# Side-chain replacements in a minibinder for a DUF2007 protein

The starting design is a 76-residue helical minibinder, modelled against a DUF2007 domain-containing protein from Bacteroidota.

Target sequence: MQKDWVLIYTTTNNNSAQIVKSVLGSEGINAVVVNKRDSMNLHLNNASVELYVKSNDAIKAVNIINKNEL

Starting binder sequence: SLEEEREFEKTWYALARIVLEGKREGASPTEILSRGIAYIEENGLDFEEYFPYVAHYVLQYSIERLEALVAEGEAQ

Backbone model:
Amino acid sequence: MQKDWVLIYTTTNNNSAQIVKSVLGSEGINAVVVNKRDSMNLHLNNASVELYVKSNDAIKAVNIINKNEL
Amino acid sequence: SLEEEREFEKTWYALARIVLEGKREGASPTEILSRGIAYIEENGLDFEEYFPYVAHYVLQYSIERLEALVAEGEAQ
């Protein structure tokens, strides 16, 4: 269901999102990149590219991104 | 509603404070995330709706930026 996916990463650069997706994939985590023209979340900045993972992968995914300084 | 908007804003600032305090004390990302999740659960909030703020603050906010955000919330 839609509630099984959670946003964990945003960027203005699709290439950055694809790199993050690739790094997560190398660790066995499936990630979906969504390019939205109008991300209007005031507290998540104005990024237009969003990366989602399964909720059960959320903590691991954040730690991988942080460890790789992405 | 105005009440829903104020609760939503209160949650943003509370999560920012949790992450700020964790970063200041040198807590691990896992510990900070666990604190954010505990807050979400304790307040009956939706994980998929609010975890993105915890993740974003952990990954993409400096201590200085978090301090500014927390100060903004206190000015409310």
């Amino acid at each position: 269901m839609q509630k099984d996916w959670v946003l964990i990463y945003t960027t203005t650069n699709n290439n950055s999102a694809q790199i993050v997706k690739s790094v997560l994939g190398s660790e066995g985590i499936n990630a979906v990149v969504v390019n939205k023209r109008d991300s209007m979340n005031l507290h998540l900045n104005n990024a237009s590219v969003e990366l989602y993972v399964k909720s059960n992968d959320a903590i691991k995914a954040v730690n991988i991104i942080n460890k790789n300084e992405l | 509603s105005l009440e829903e908007e104020r609760e939503f804003e209160k949650t943003w600032y509370a999560l920012a404070r949790i992450v700020l305090e964790g970063k200041r004390e040198g807590a691990s990302p896992t510990e900070i995330l666990s604190r954010g999740i505990a807050y979400i659960e304790e307040n009956g909030l939706d994980f998929e709706e609010y975890f993105p703020y915890v993740a974003h603050y952990v990954l993409q906010y400096s201590i200085e930026r978090l301090e500014a955000l927390v100060a903004e919330g206190e000015a409310q």

The binder's second helix lies against a target helix that includes Ile59, Val62 and Asn63. Its third helix spans that same target helix and a neighbouring strand, which carries Val6, Ile8 and Thr10. The binder's Trp12, Tyr53, His56 and Tyr61 reach a further stretch of the target, from His43 to Asn45. All structures and binding effects described here are inferred by computation, not measured.

Mutant 1. Glu48→Arg + Phe51→Leu changes the binder's third helix. Glu48 rests against the target's Lys3 and hydrogen-bonds to its Ser55, while Phe51 sits among the target's Val6, Ile8, Ala58 and Val62. Predicted affinity is lower than for the starting design, which remains the running best. No reliable binding pose emerges, and either the charge reversal or the loss of the ring could be responsible.

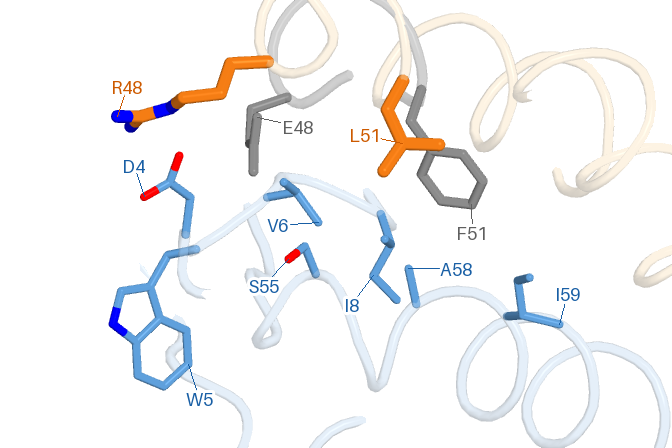
Binder Glu48→Arg + Phe51→Leu near target Val6, Ile8, Ser55 and Ala58, with old side chains in gray, new ones in orange and target residues in blue. Each close-up shows one of several predicted models, with close polar atoms joined by dashes; the text goes by what most predictions agree on, which may be fewer bonds.

Mutant 2. His56→Tyr replaces a third-helix residue that touches the target's Leu44 and hydrogen-bonds to its Asn45. The replacement is expected to hurt. The binder's placement becomes uncertain, perhaps because the longer tyrosine cannot reproduce histidine's hydrogen-bond geometry.

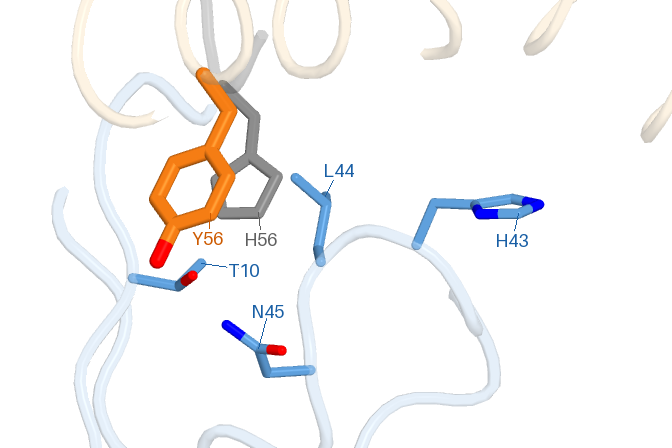
Binder His56→Tyr with target Thr10, His43, Leu44 and Asn45.

Mutant 3. Phe51→Leu now comes alone, exchanging the ring that lies between the target's strand and helix for a branched side chain. This mutant is predicted to bind more weakly, and it has no dependable pose. Leucine is still hydrophobic, so the site probably needs the reach and broad face of phenylalanine as well.

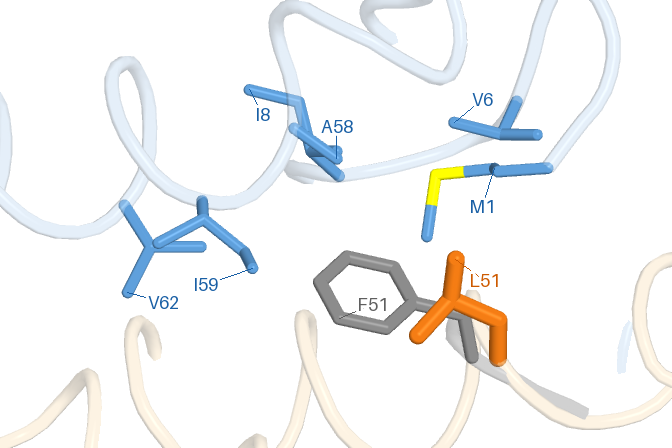
Binder Phe51→Leu among target Val6, Ile8, Ala58, Ile59 and Val62.

Mutant 4. Pro29→Ala alters a residue early in the second helix that only grazes the target's Asn63 and Asn66. Predicted affinity increases greatly, and this mutant becomes the running best. Alanine makes the same glancing contacts, while the binder's Tyr53 loses touch with the target's His43, so the contacts do not explain the gain. Removing proline's backbone constraint may let the helix settle more comfortably.

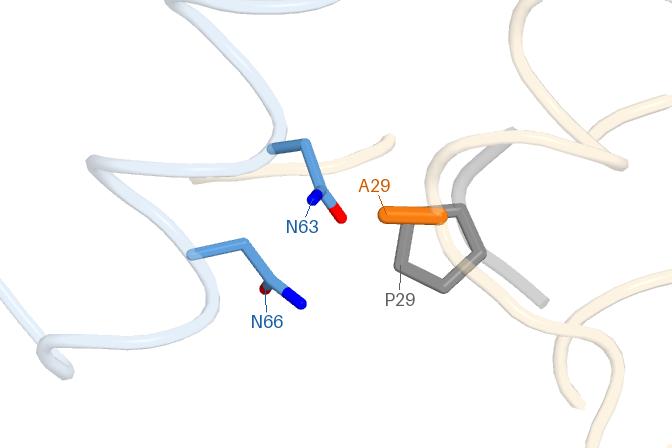
Binder Pro29→Ala beside target Asn63 and Asn66.

Mutant 5. Pro52→Met, made with Ala29 carried forward, replaces a third-helix proline lying against the target's Val6 and Leu7. Predicted affinity is essentially unchanged, and the running best keeps proline. Methionine holds on to Leu7 alone, and the binder's Phe47 also leaves the target's Val6. Meanwhile, binder residues Glu48, Phe51 and His56 gain packing against target Ser55, Ile59 and Leu7, respectively. The gains and losses plausibly cancel.

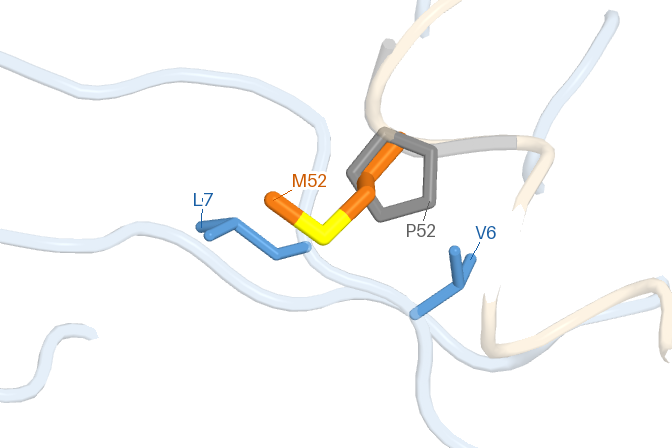
Binder Pro52→Met beside target Val6 and Leu7.

Mutant 6. Val58→Tyr + Gln60→Val changes the far end of the third helix. Val58 brushes the target's Val62 and Asn66, and Gln60 hydrogen-bonds to the backbone of the target's Thr10. The pair comes out far behind in the prediction, with no well-defined pose. Valine's side chain cannot form that hydrogen bond, and tyrosine may crowd the target helix, but the two effects cannot be separated.

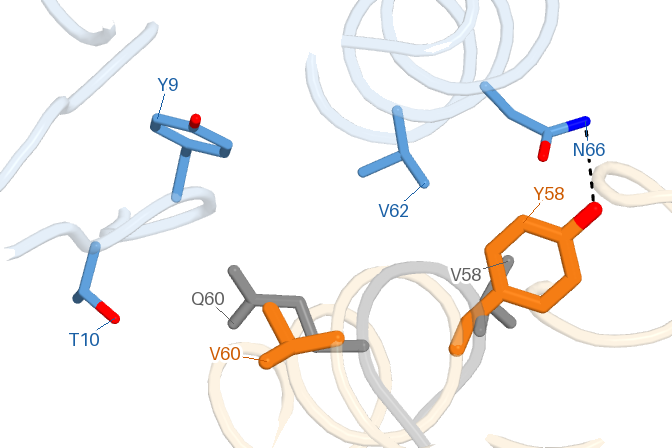
Binder Val58→Tyr + Gln60→Val with target Tyr9, Thr10, Val62 and Asn66.

Mutant 7. Glu48→Asn puts a shorter, neutral side chain where glutamate meets the target's Lys3 and Ser55. Predicted affinity decreases. Asparagine only skims the target's Trp5, Val6 and Ser55, although the binder's Tyr53 regains contact with target His43. Glutamate's length probably suits the hydrogen bond to the serine, and its negative charge may complement the lysine.

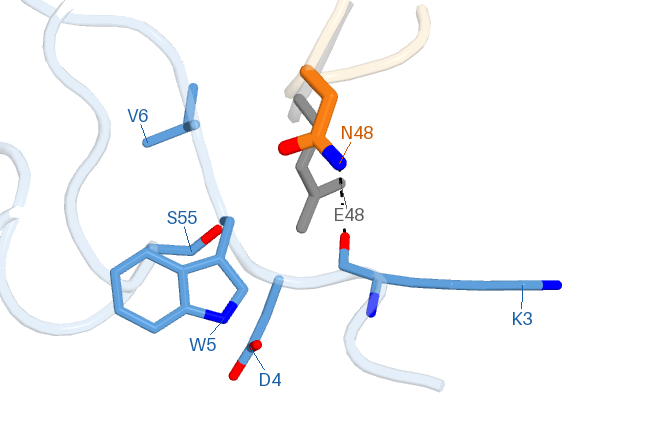
Binder Glu48→Asn near target Lys3, Trp5, Val6 and Ser55.

Mutant 8. Ser34→Trp places a large aromatic group at a second-helix position with no consistent target contact. The mutant is predicted to bind much more weakly. Tryptophan reaches the target's Ile59, and the binder's Leu33 loses its own contact with that residue. The new ring seems to displace packing that was already useful.

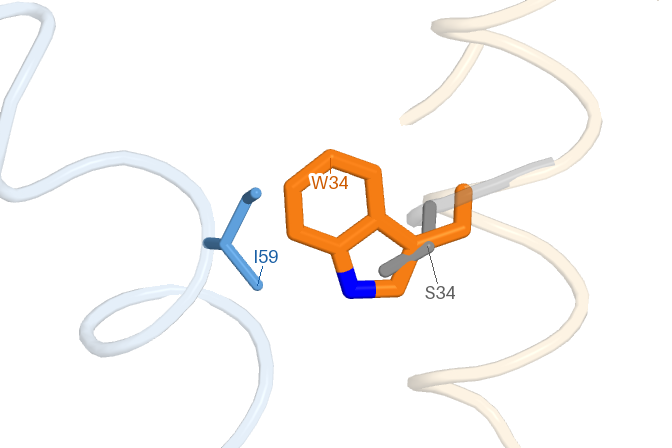
Binder Ser34→Trp beside target Ile59.

Mutant 9. Pro52→Glu introduces a charge where proline meets the target's Val6 and Leu7. It comes out behind in the prediction. Like methionine, glutamate keeps only the Leu7 contact, and the binder's Phe47 loses target Val6, but this time nothing is gained elsewhere. A carboxylate is costly to pull out of water, which may make it a poorer partner for these nonpolar side chains.

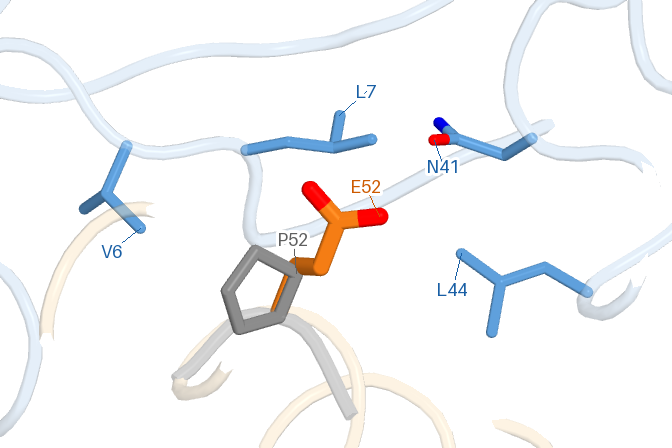
Binder Pro52→Glu with target Val6, Leu7, Asn41 and Leu44.

Mutant 10. Phe47→Pro + Glu48→Asp changes neighbours early in the third helix. Phe47 nestles against the target's Val6, Ser55 and Ala58, and Glu48 meets its Lys3 and Ser55. Predicted affinity is far lower, and the binder cannot be placed with confidence. Proline removes the aromatic ring and restricts the backbone, while aspartate keeps the charge but shortens its reach. Either or both could matter.

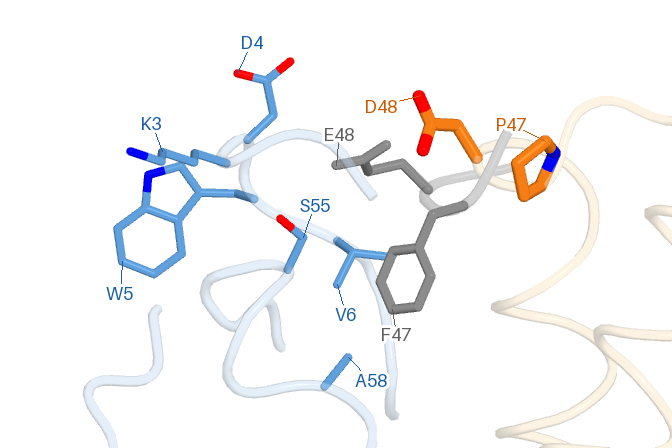
Binder Phe47→Pro + Glu48→Asp near target Lys3, Val6, Ser55 and Ala58.

Mutant 11. Phe51→Leu returns, now in the design carrying Ala29, again replacing the ring that contacts target Val6, Ile8, Ala58 and Val62. Against this running best, it is expected to hurt greatly. The pose is once more unresolved, which suggests that whatever Ala29 contributes cannot make up for losing the ring.

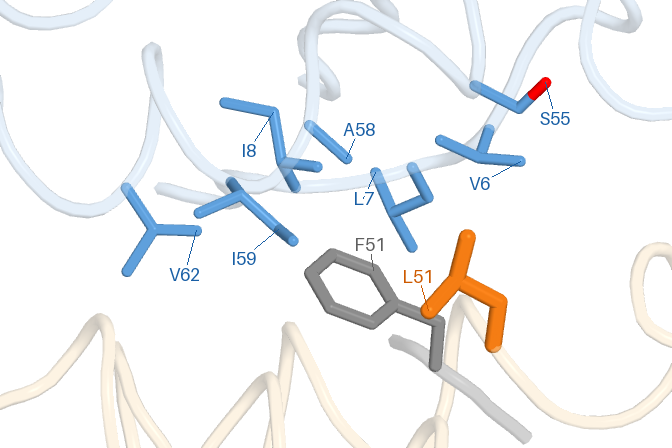
Binder Phe51→Leu with target Val6, Ile8, Ala58 and Val62.

Mutant 12. Ile37→Val trims one carbon from a second-helix residue that leans on the target's Ile59. Predicted affinity is higher, so Val37 joins Ala29 in the running best. Valine still touches Ile59, and now the binder's Phe51 does too. The smaller side chain may let the target helix sit closer to that ring.

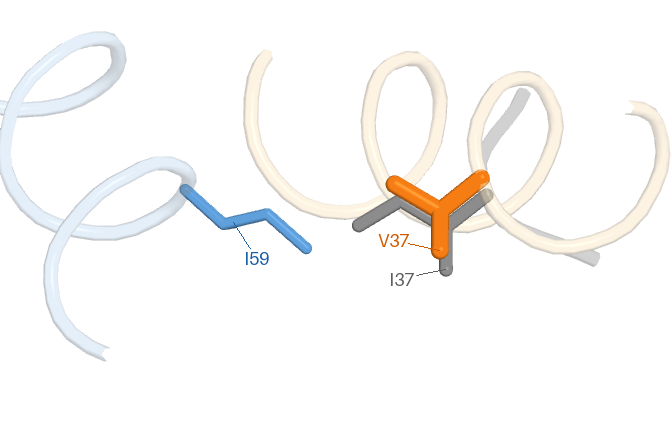
Binder Ile37→Val beside target Ile59.

Mutant 13. Tyr57→Phe + Val58→Leu alters two third-helix residues. Tyr57 has no lasting contact with the target, and Val58 lightly touches the target's Val62 and Asn66. The mutant is predicted to bind more tightly, and both replacements are carried forward. Phe57 stays off the target, and Leu58 just brushes Val62. Elsewhere, the binder's Thr30 gains a backbone hydrogen bond to target Asn63, its Gln60 re-forms hydrogen bonds to target Thr10, and its Val37 parts from target Ile59. The benefit may be indirect, through the packing of the binder's own helices, and neither replacement can be credited alone.

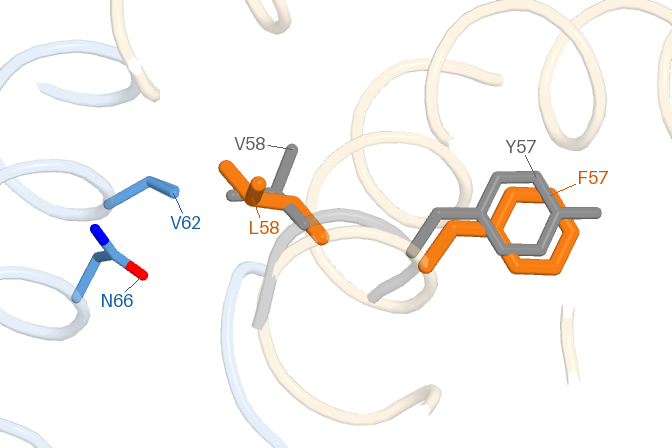
Binder Tyr57→Phe + Val58→Leu near target Val62 and Asn66.

Mutant 14. Leu59→Glu puts an acid in the third helix, where the binder's leucine lies against target Val62, Ile65 and Asn66. Predicted affinity decreases sharply, and no trustworthy pose is found. The likely cause is a charge pressed against a mostly hydrophobic part of the target helix.

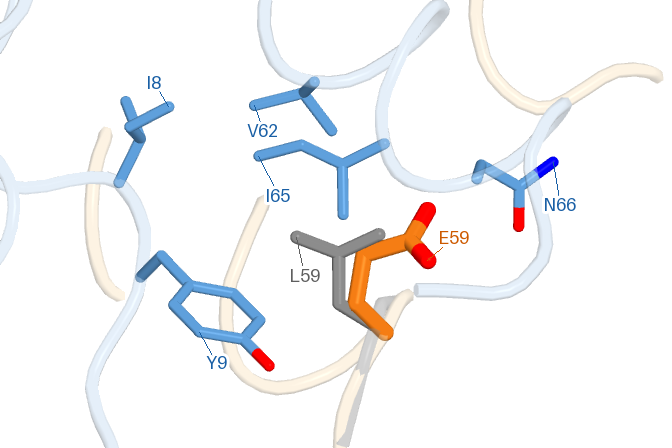
Binder Leu59→Glu laid onto the earlier design's pose, with target Ile8, Tyr9, Val62, Ile65 and Asn66.

Mutant 15. Leu59→Ile offers the same target patch an isomer of leucine. Predicted affinity is lower. Isoleucine keeps the target's Val62 and Ile65 but trades its Asn66 for Tyr9, and the binder's Ala55 picks up target Val62. Staying hydrophobic seems to limit the loss compared with glutamate, though branching next to the backbone probably fits this helical site less well.

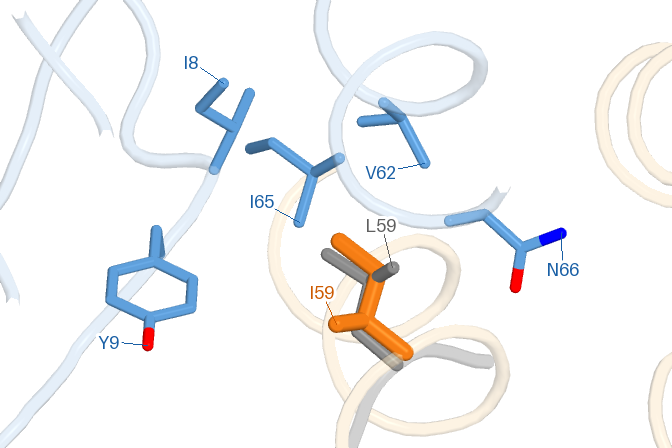
Binder Leu59→Ile among target Ile8, Tyr9, Val62, Ile65 and Asn66.

Mutant 16. Phe47→Tyr adds a hydroxyl to the ring that meets target Val6, Ser55 and Ala58. It comes out far behind in the prediction. Tyrosine retains only Val6, and hydrogen bonds disappear between binder Glu48 and target Ser55, and between binder Thr30 and target Asn63. New packing of binder Thr30 against target Ile59, and of binder Ala55 against target Val62, does not compensate. There may be no room for the hydroxyl unless the binder shifts.

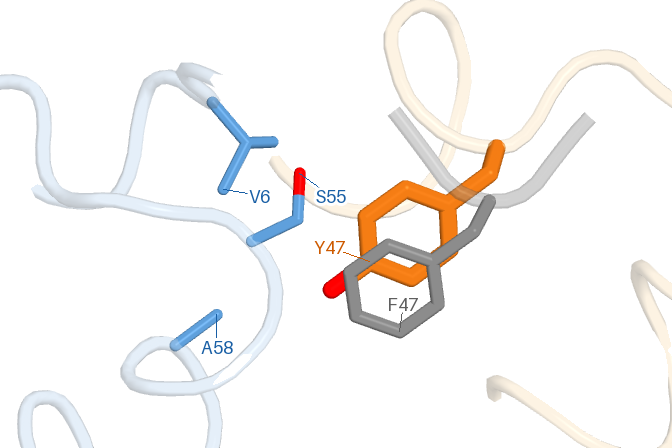
Binder Phe47→Tyr beside target Val6, Ser55 and Ala58.

Mutant 17. Phe47→Leu + Phe51→Gly replaces two rings that together cover target Val6, Ile8, Ser55, Ala58, Ile59 and Val62. The mutant is predicted to bind far more weakly, and its position on the target is uncertain. Much of the hydrophobic centre of the interface is probably left empty, although each replacement's share of the loss is unknown.

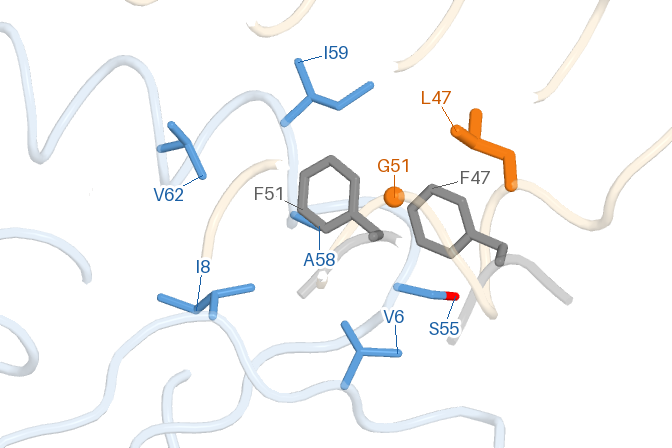
Binder Phe47→Leu + Phe51→Gly with target Val6, Ile8, Ser55, Ala58, Ile59 and Val62.

The best design overall is mutant 13, which differs from the start by Pro29→Ala + Ile37→Val + Tyr57→Phe + Val58→Leu. Its predicted affinity is far higher than the starting design's, and its interface is modelled with confidence.

Final binder sequence: SLEEEREFEKTWYALARIVLEGKREGASATEILSRGVAYIEENGLDFEEYFPYVAHFLLQYSIERLEALVAEGEAQ

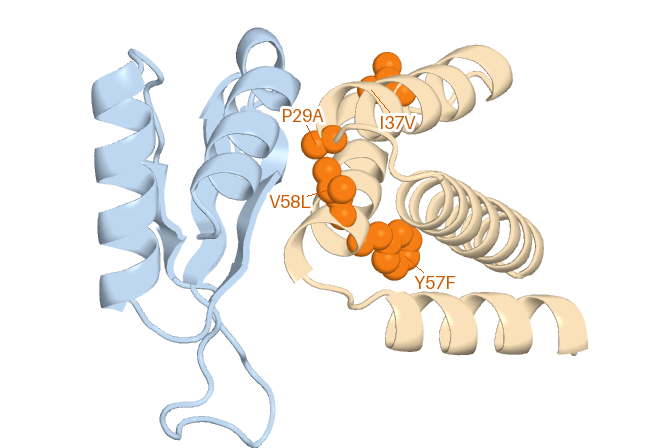
The final complex, with the target in pale blue, the binder in pale orange and side chains that differ from the start as orange spheres.

So what does this target want from a binder? The predictions favor closely fitted hydrophobic side chains over the surface where its strand meets its helix. On the binder, that means phenylalanine at 47 and 51, facing target Val6 and Ala58, and leucine at 59, facing target Val62 and Ile65. Binder residues Leu33, Pro52 and Ala55 complete the packing, with methionine tolerated at 52.

Around that centre, the favored design has polar side chains within hydrogen-bonding reach: binder Thr30, Glu48 and Gln60 pair with target Asn63, Ser55 and Thr10, respectively. The predictions also favor modest changes at the binder's edges, namely alanine at 29, valine at 37, and Phe57 together with Leu58. They weigh against smaller side chains at binder position 51, a hydroxyl on the ring at 47, asparagine at 48, tyrosine at 56, tryptophan's bulk at 34, and acids facing nonpolar surface at 52 or 59.